A surface that mixes exposed hydrophobic side chains with polar groups poses a double problem: a binder must cover the former closely while finding partners for the polar atoms it takes away from water. The site studied here, on an Ig-like domain-containing protein from Nonomuraea, presented that problem to an antibody Fv.

Target sequence: MVGWCIAVLGAAMLAAPSTQAAGGYICVTGEFSQGRVSAENCAGNGLRDVTVIIWYGDAGTYTCRNATFYPLASHLEATGCAV

Starting Fv: VH: DVQLQESGPSLVKPSQTLSLTCSVTGDSITNGFWSWIRKFPGNRLEYMGFVVSRGSTDYNPSLKSRISITRDTSKNQYYLDLNSVTTEDTATYYCANTPRGYWGQGTLVTVSA VL: DIVLTQSPATLSVTPGNSVSLSCRASQSILSILHWYQQKSHESPRLLIKYASTLESGIPSRFSGSGSGTDFTLSINSVETEDFGMYFCQQLFSPPPTFGGGTKLEIK

Here is the predicted structure of the unmutated complex.
Amino acid sequence: MVGWCIAVLGAAMLAAPSTQAAGGYICVTGEFSQGRVSAENCAGNGLRDVTVIIWYGDAGTYTCRNATFYPLASHLEATGCAV
Amino acid sequence: DVQLQESGPSLVKPSQTLSLTCSVTGDSITNGFWSWIRKFPGNRLEYMGFVVSRGSTDYNPSLKSRISITRDTSKNQYYLDLNSVTTEDTATYYCANTPRGYWGQGTLVTVSA
Amino acid sequence: DIVLTQSPATLSVTPGNSVSLSCRASQSILSILHWYQQKSHESPRLLIKYASTLESGIPSRFSGSGSGTDFTLSINSVETEDFGMYFCQQLFSPPPTFGGGTKLEIK
Repeated sequence: MVGWCIAVLGAAMLAAPSTQAAGGYICVTGEFSQGRVSAENCAGNGLRDVTVIIWYGDAGTYTCRNATFYPLASHLEATGCAV
Repeated sequence: DVQLQESGPSLVKPSQTLSLTCSVTGDSITNGFWSWIRKFPGNRLEYMGFVVSRGSTDYNPSLKSRISITRDTSKNQYYLDLNSVTTEDTATYYCANTPRGYWGQGTLVTVSA
Repeated sequence: DIVLTQSPATLSVTPGNSVSLSCRASQSILSILHWYQQKSHESPRLLIKYASTLESGIPSRFSGSGSGTDFTLSINSVETEDFGMYFCQQLFSPPPTFGGGTKLEIK
């Protein structure tokens, strides 16, 4: 846990501190381009080293180093992503 | 706390339409995916379909000719209509958001003459 | 559709002993599998996410393992409150199908 509790910027990241376990998201639609995922109608959690599953669009499973989840929109922006 | 609650008739006659309502509190159904799942006698679970942002739907192919899932975001409710039911549609019906682990209490619907 | 086969269908155990429940997928689903418990007259309760991540509030005697096609739910030192049905669900691709369930019952 310790090394994964990022030297985090801002209280917002700390307001939902993740455990050592990798997080993940399941998204109905999404796009993957140049190491970035932009996905819609997602459910999940996690800020770092997350698995992102996209059902439609650029369908597939992605491993992403960073993720920002917008819960009211159920929208995910992830970076450092690879197939 | 997020709560999902099913409501609707507990008895439906064959050939009629089964109509259920899921009322959601503690979260908005405007985005994300909100589903219907049923459990048959004998404990088999069947994923029926979901509705997402802008009202788009995705249905289990086994049901696609008979199922309609709709929503009313102003009431924060979504609905199941299952047409032309038979006794084989007797089941406990759940509304759910399974990736987030949210389930309603379930409502038993019996299809019987 | 991806088929999930759970075994055994029924598992009898004396409280205090440990058990393992199997879920096998018809194709690789990586680790995109959830485990649920359902007791009589209750809604399913999420136990494990993504094959191995314990849901908040679930006792640590529950654990999950596996990837690809073979998954295991383990209960270390079964308690009387653990008896009921256990289901797996894949969320790798739509439709997100369920396994047939394993009934855990007192021996």

All structures and outcomes came from computation, and none from experiment. Antibody residues are marked HC (heavy chain) or LC (light chain) and numbered sequentially along each chain; unmarked residues belong to the target. Each variant was built on the current lead, initially the starting Fv, and compared with it.

## Variant 1: HC 50, HC 58 and LC 94

The replacements were HC F50L + HC D58G + LC P94M. In CDR-H2, HC F50 lay against V28 and W55, and HC D58 hydrogen-bonded to Y56; LC P94 in CDR-L3 touched W55 and Y56. The variant came out far behind in the prediction. Methionine kept the proline's partners, but leucine and glycine hardly reached theirs, and the Fv shifted. Thinner coverage of the aromatic patch was a likely cause.

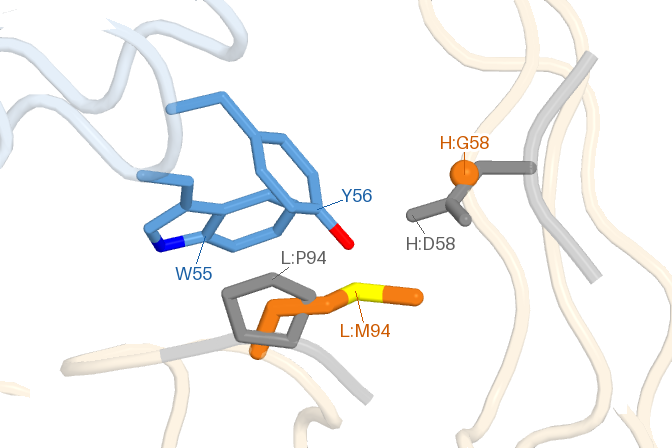
LC P94M and HC D58G near W55 and Y56, with old side chains gray, new ones orange and target residues blue. These views use one predicted model apiece and draw its polar contacts as dashes; the text follows the consensus of the predictions, so the two can differ.

## Variant 2: LC 92

LC F92L altered a CDR-L3 residue that only grazed I53, W55 and T61. Predicted binding was essentially unchanged. The leucine's backbone hydrogen-bonded to W55, but the ring had apparently contributed little.

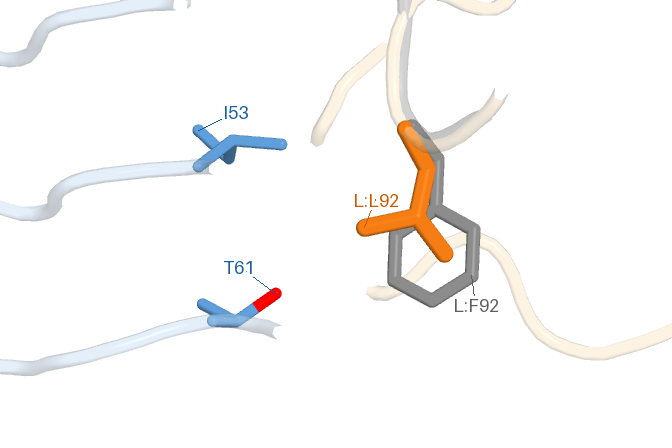
LC F92L with I53 and T61.

## Variant 3: HC 50, HC 99 and HC 100

HC F50I + HC P99A + HC R100A replaced the ring over V28 and W55, along with CDR-H3 residues that touched A43, the arginine only faintly. This combination was predicted to bind worse. Isoleucine and HC A99 made marginal contact, and HC A100 none that persisted. The smaller side chains probably left hydrophobic surface uncovered.

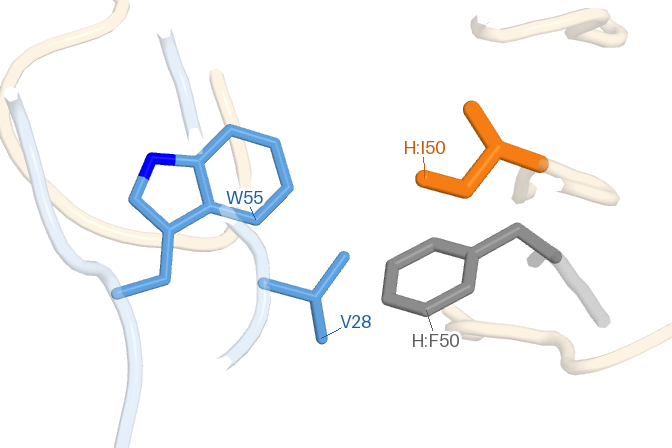
HC F50I with V28 and W55.

## Variant 4: HC 33, HC 50 and HC 52

HC F33L + HC F50W + HC V52H changed the residues around V28. Both phenylalanines also touched W55, and the valine N41. The prediction was of a greatly destabilized complex. Tryptophan retained its predecessor's partners and histidine added a hydrogen bond to N41, but leucine lost W55 and merely brushed V28. Either that gap or crowding by the larger residues could have been responsible.

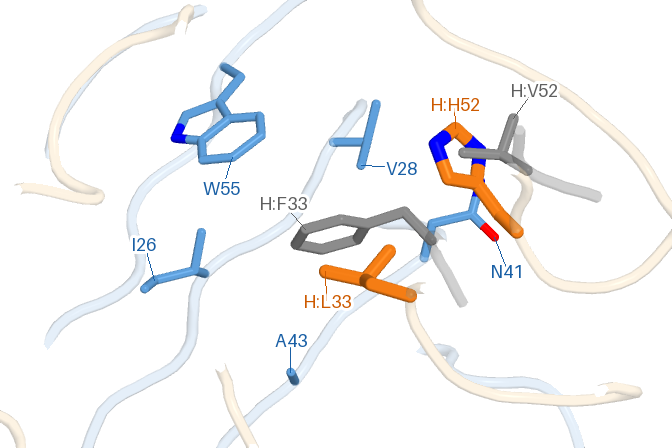
HC F33L and HC V52H with I26, V28, N41, A43 and W55.

## Variant 5: HC 33

HC F33W enlarged the CDR-H1 ring resting on V28 and W55. The variant came out level in the prediction. The indole additionally reached I26 and A43 and hydrogen-bonded to the N41 backbone, while HC G32 lost its bonds to N41 and S74. Gains and losses may have canceled.

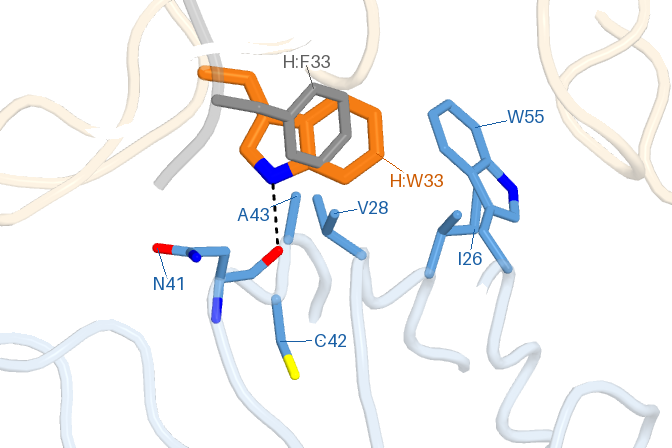
HC F33W with I26, V28, N41, C42, A43 and W55.

## Variant 6: LC 93

LC S93F replaced a CDR-L3 serine at the fringe of W55. Binding was predicted to be much worse. The ring made no better contact, and LC Y50 parted from I26 as some CDR-H1 contacts lapsed. These changes did not clearly explain so large a penalty.

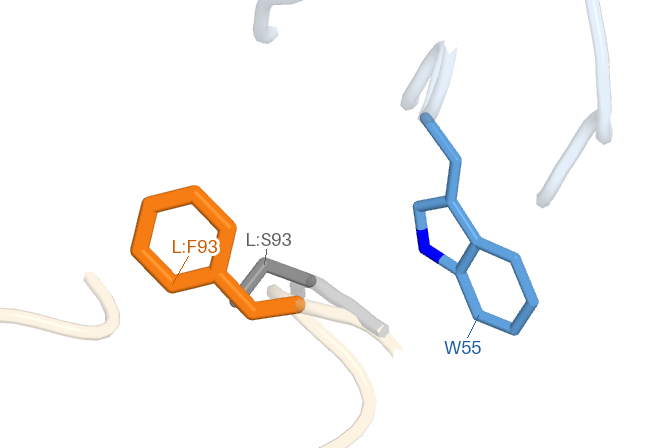
LC S93F beside W55.

## Variant 7: HC 31

HC N31Y removed a CDR-H1 amide that hydrogen-bonded to the L72 backbone and touched A73. The predicted stability of the complex hardly moved. Tyrosine lay against both loop residues, so nonpolar contact seemed an adequate substitute for the bond.

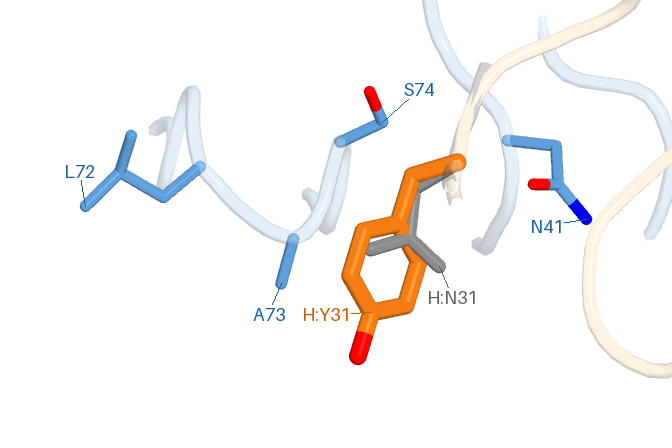
HC N31Y with N41, L72, A73 and S74.

## Variant 8: HC 53, LC 53 and LC 92

In HC S53M + LC T53H + LC F92Y, the CDR-H2 serine had bonded to N41 through both backbone and side chain. The CDR-L2 threonine had no lasting contact, and the phenylalanine was peripheral. The variant fell behind in the prediction. Methionine kept only the backbone bond, histidine reached Q20, and tyrosine remained peripheral. The lost hydroxyl may have gone uncompensated, but no replacement could be singled out.

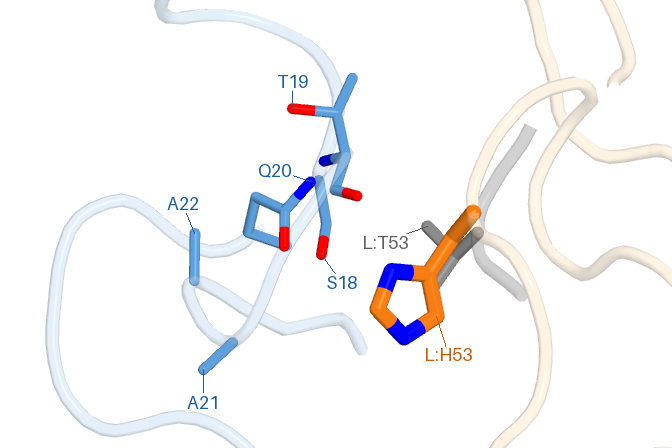
LC T53H beside S18, T19, Q20, A21 and A22.

## Variant 9: HC 53

HC S53W exchanged the same N41-bonded serine for a large aromatic residue. It was predicted to bind better and became the current lead. Tryptophan gave up N41 and settled against A73, the backbones of HC T30 and HC N31 bonded to S74, and HC F33 reached I26. This rearrangement probably more than repaid the bonds lost at N41.

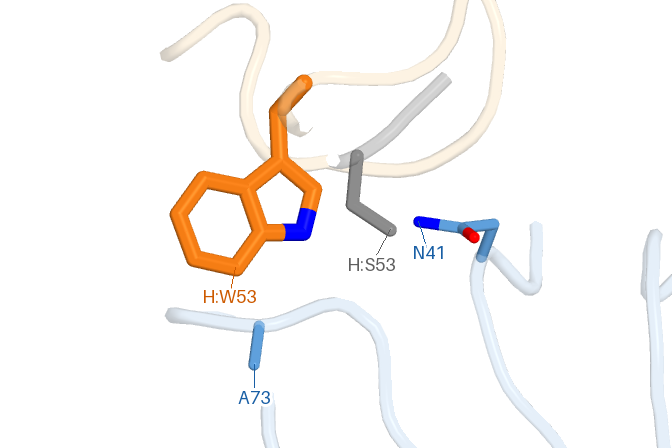
HC S53W with N41 and A73.

## Variant 10: HC 50, LC 91 and LC 94

HC F50V + LC L91M + LC P94I altered residues that all contacted W55. LC L91 did so through a backbone hydrogen bond, while its side chain met I26. The prediction put this variant far behind. No reliable binding geometry emerged, so the cause could not be traced through contacts.

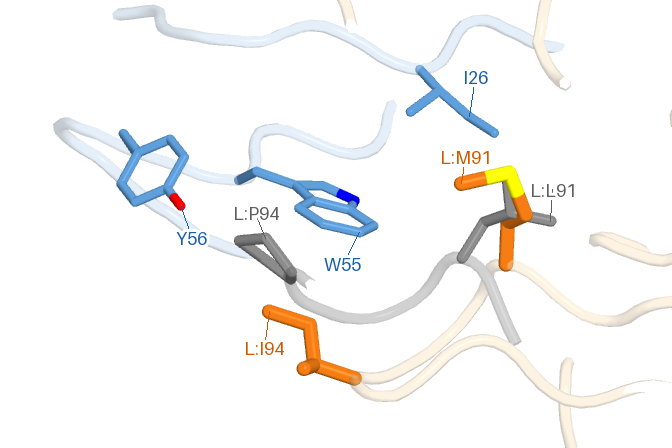
LC L91M and LC P94I with I26, W55 and Y56.

## Variant 11: HC 32

HC G32R added a long, charged side chain to a CDR-H1 glycine whose backbone bonded to S74. It was predicted to destabilize the complex severely. Arginine bonded to S74 through its side chain, but the backbone bond disappeared, as did the links from HC T30 to S74 and from HC W53 to A73. Glycine probably permitted a close approach that arginine obstructed.

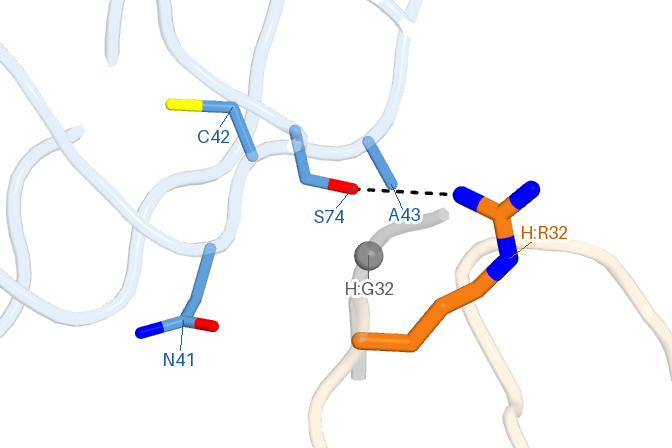
HC G32R with N41, C42, A43 and S74.

## Variant 12: LC 30

LC L30D put a carboxylate in place of a CDR-L1 leucine that leaned on T61. The variant came out ahead in the prediction and took over as the current lead, retaining HC S53W. Aspartate hydrogen-bonded to T61, although HC W53 lost contact with A73. The threonine hydroxyl was probably better served by a polar partner.

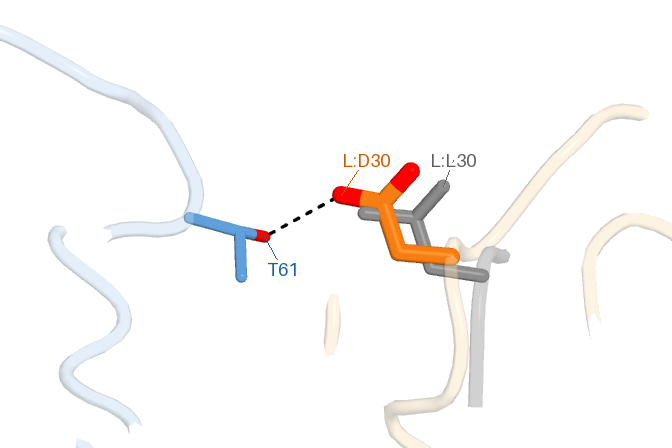
LC L30D beside T61.

## Variant 13: HC 52, HC 58 and LC 30

HC V52T + HC D58N + LC D30L changed the residues facing N41, Y56 and T61, respectively. Much worse binding was predicted. Threonine still touched N41, and asparagine kept the bond to Y56 but lost the packing. The restored leucine could not bond to T61, and LC Y50 lost its bond to G24. Undoing the preceding gain likely explained part of the decline.

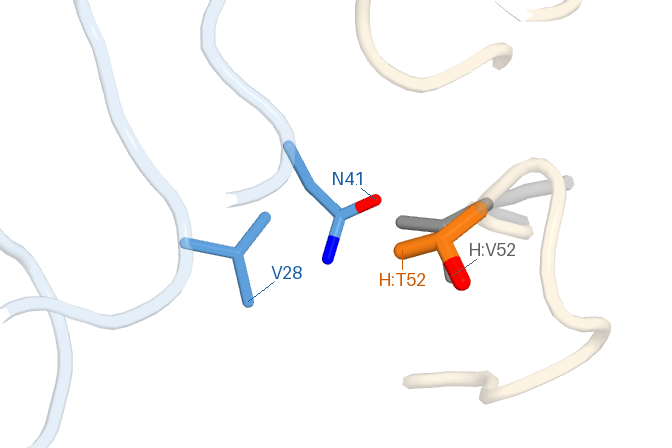
HC V52T with V28 and N41.

## Variant 14: LC 91

LC L91R introduced a charge where leucine met I26 and bonded through its backbone to W55. The complex was predicted to be far less stable. Arginine preserved those contacts, but the Fv moved and HC F33 left V28 and W55. A long, charged side chain was probably hard to accommodate beside this hydrophobic surface.

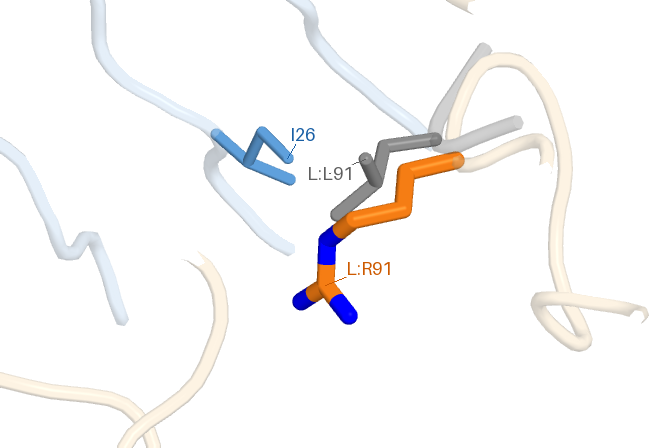
LC L91R beside I26.

## Variant 15: HC 99

HC P99F replaced the CDR-H3 proline, which by now touched I26 as well as A43. The variant was predicted to bind worse. Phenylalanine also reached Y25, but the Fv shifted and HC F33 again lost V28 and W55. The extra bulk seemed to win a local contact at the expense of central ones.

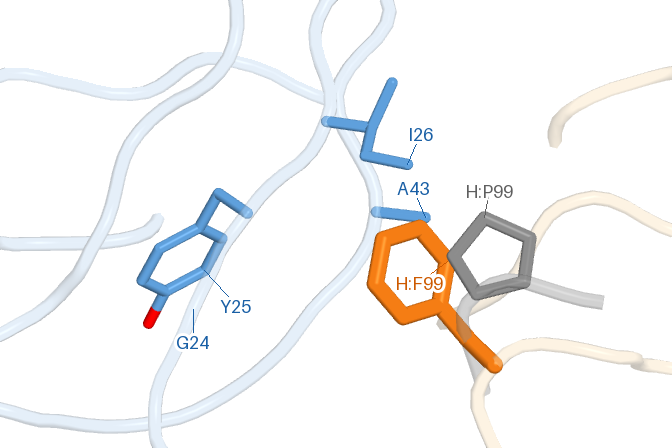
HC P99F with G24, Y25, I26 and A43.

## Variant 16: HC 58

HC D58M removed the carboxylate that touched and hydrogen-bonded to Y56. The prediction showed no appreciable difference. Methionine spread across V28, W55 and Y56, and although the Fv shifted, HC F33 stayed with W55. Broader hydrophobic contact apparently offset the missing bond.

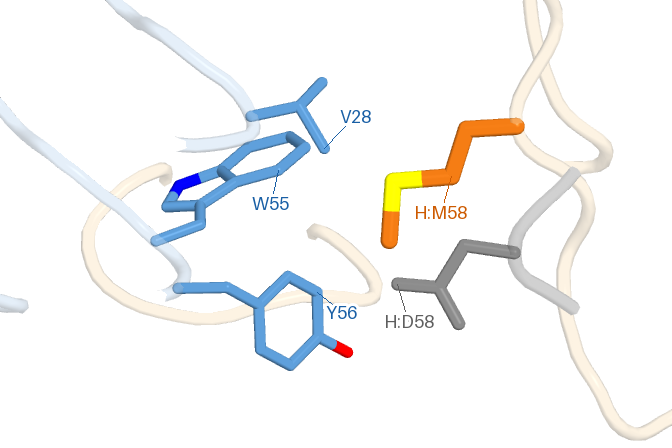
HC D58M with V28, W55 and Y56.

## Variant 17: HC 31

HC N31S shortened a side chain that rested against F69 in the current lead. Predicted binding stayed about the same. Serine only skimmed F69, P71 and S74, suggesting, like the earlier tyrosine, that this position was permissive.

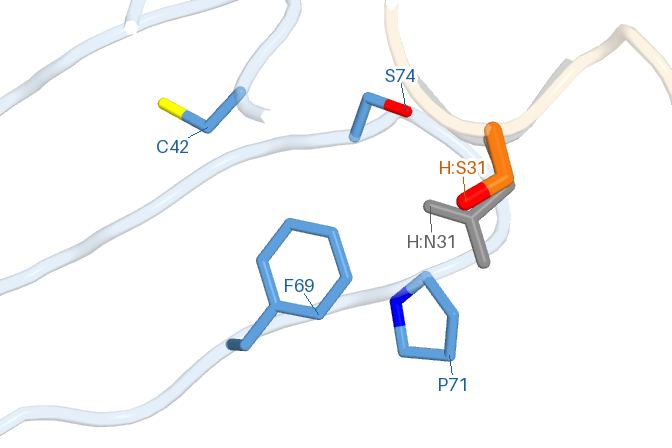
HC N31S with C42, F69, P71 and S74.

## Variant 18: HC 52, LC 32 and LC 91

HC V52T + LC I32A + LC L91V changed a valine touching N41, a CDR-L1 isoleucine touching I53, and the leucine at I26 and W55. Together they were predicted to stabilize the complex, and the variant became the current lead. Each position kept its partners, while HC T30 gained contact with L72, LC D30 packed against T61, and LC Y50 reached T51. Smaller LC side chains may have let the surfaces settle closer, though no replacement was tested alone.

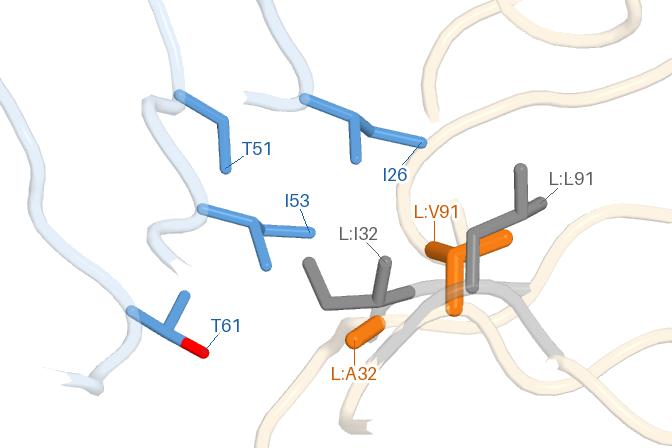
LC L91V and LC I32A with I26, T51, I53 and T61.

## The resulting design

The best design carried HC V52T + HC S53W + LC L30D + LC I32A + LC L91V. It was predicted to bind far better than the starting Fv, with a confidently modeled interface.

Final Fv: VH: DVQLQESGPSLVKPSQTLSLTCSVTGDSITNGFWSWIRKFPGNRLEYMGFVTWRGSTDYNPSLKSRISITRDTSKNQYYLDLNSVTTEDTATYYCANTPRGYWGQGTLVTVSA VL: DIVLTQSPATLSVTPGNSVSLSCRASQSIDSALHWYQQKSHESPRLLIKYASTLESGIPSRFSGSGSGTDFTLSINSVETEDFGMYFCQQVFSPPPTFGGGTKLEIK

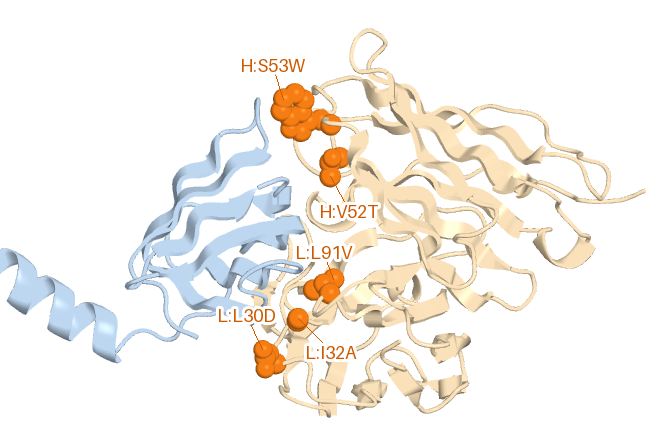
The final complex, with the target pale blue, the Fv pale orange and side chains differing from the start shown as orange spheres.

The predictions favored close hydrophobic coverage of I26, V28 and W55: aromatic rings at HC 33 and HC 50, compact prolines at HC 99, LC 94 and LC 96, and modest nonpolar residues at LC 91 and, facing I53, LC 32. Every variant lacking HC F50 fell behind, although each carried other replacements too. Around this core, the models favored aspartate at LC 30 for T61, tryptophan at HC 53 near A73, and glycine at HC 32 beside S74. LC Y50, never varied, bonded to the backbone of G24 and Y25. Y56 accepted either aspartate or methionine at HC 58, and HC 31 tolerated both large and small side chains.

The predictions argued against arginine at HC 32 or LC 91, phenylalanine at HC 99 or LC 93, and shrinking several core side chains together. A new contact tended to be worthwhile only when the packing around W55 survived it.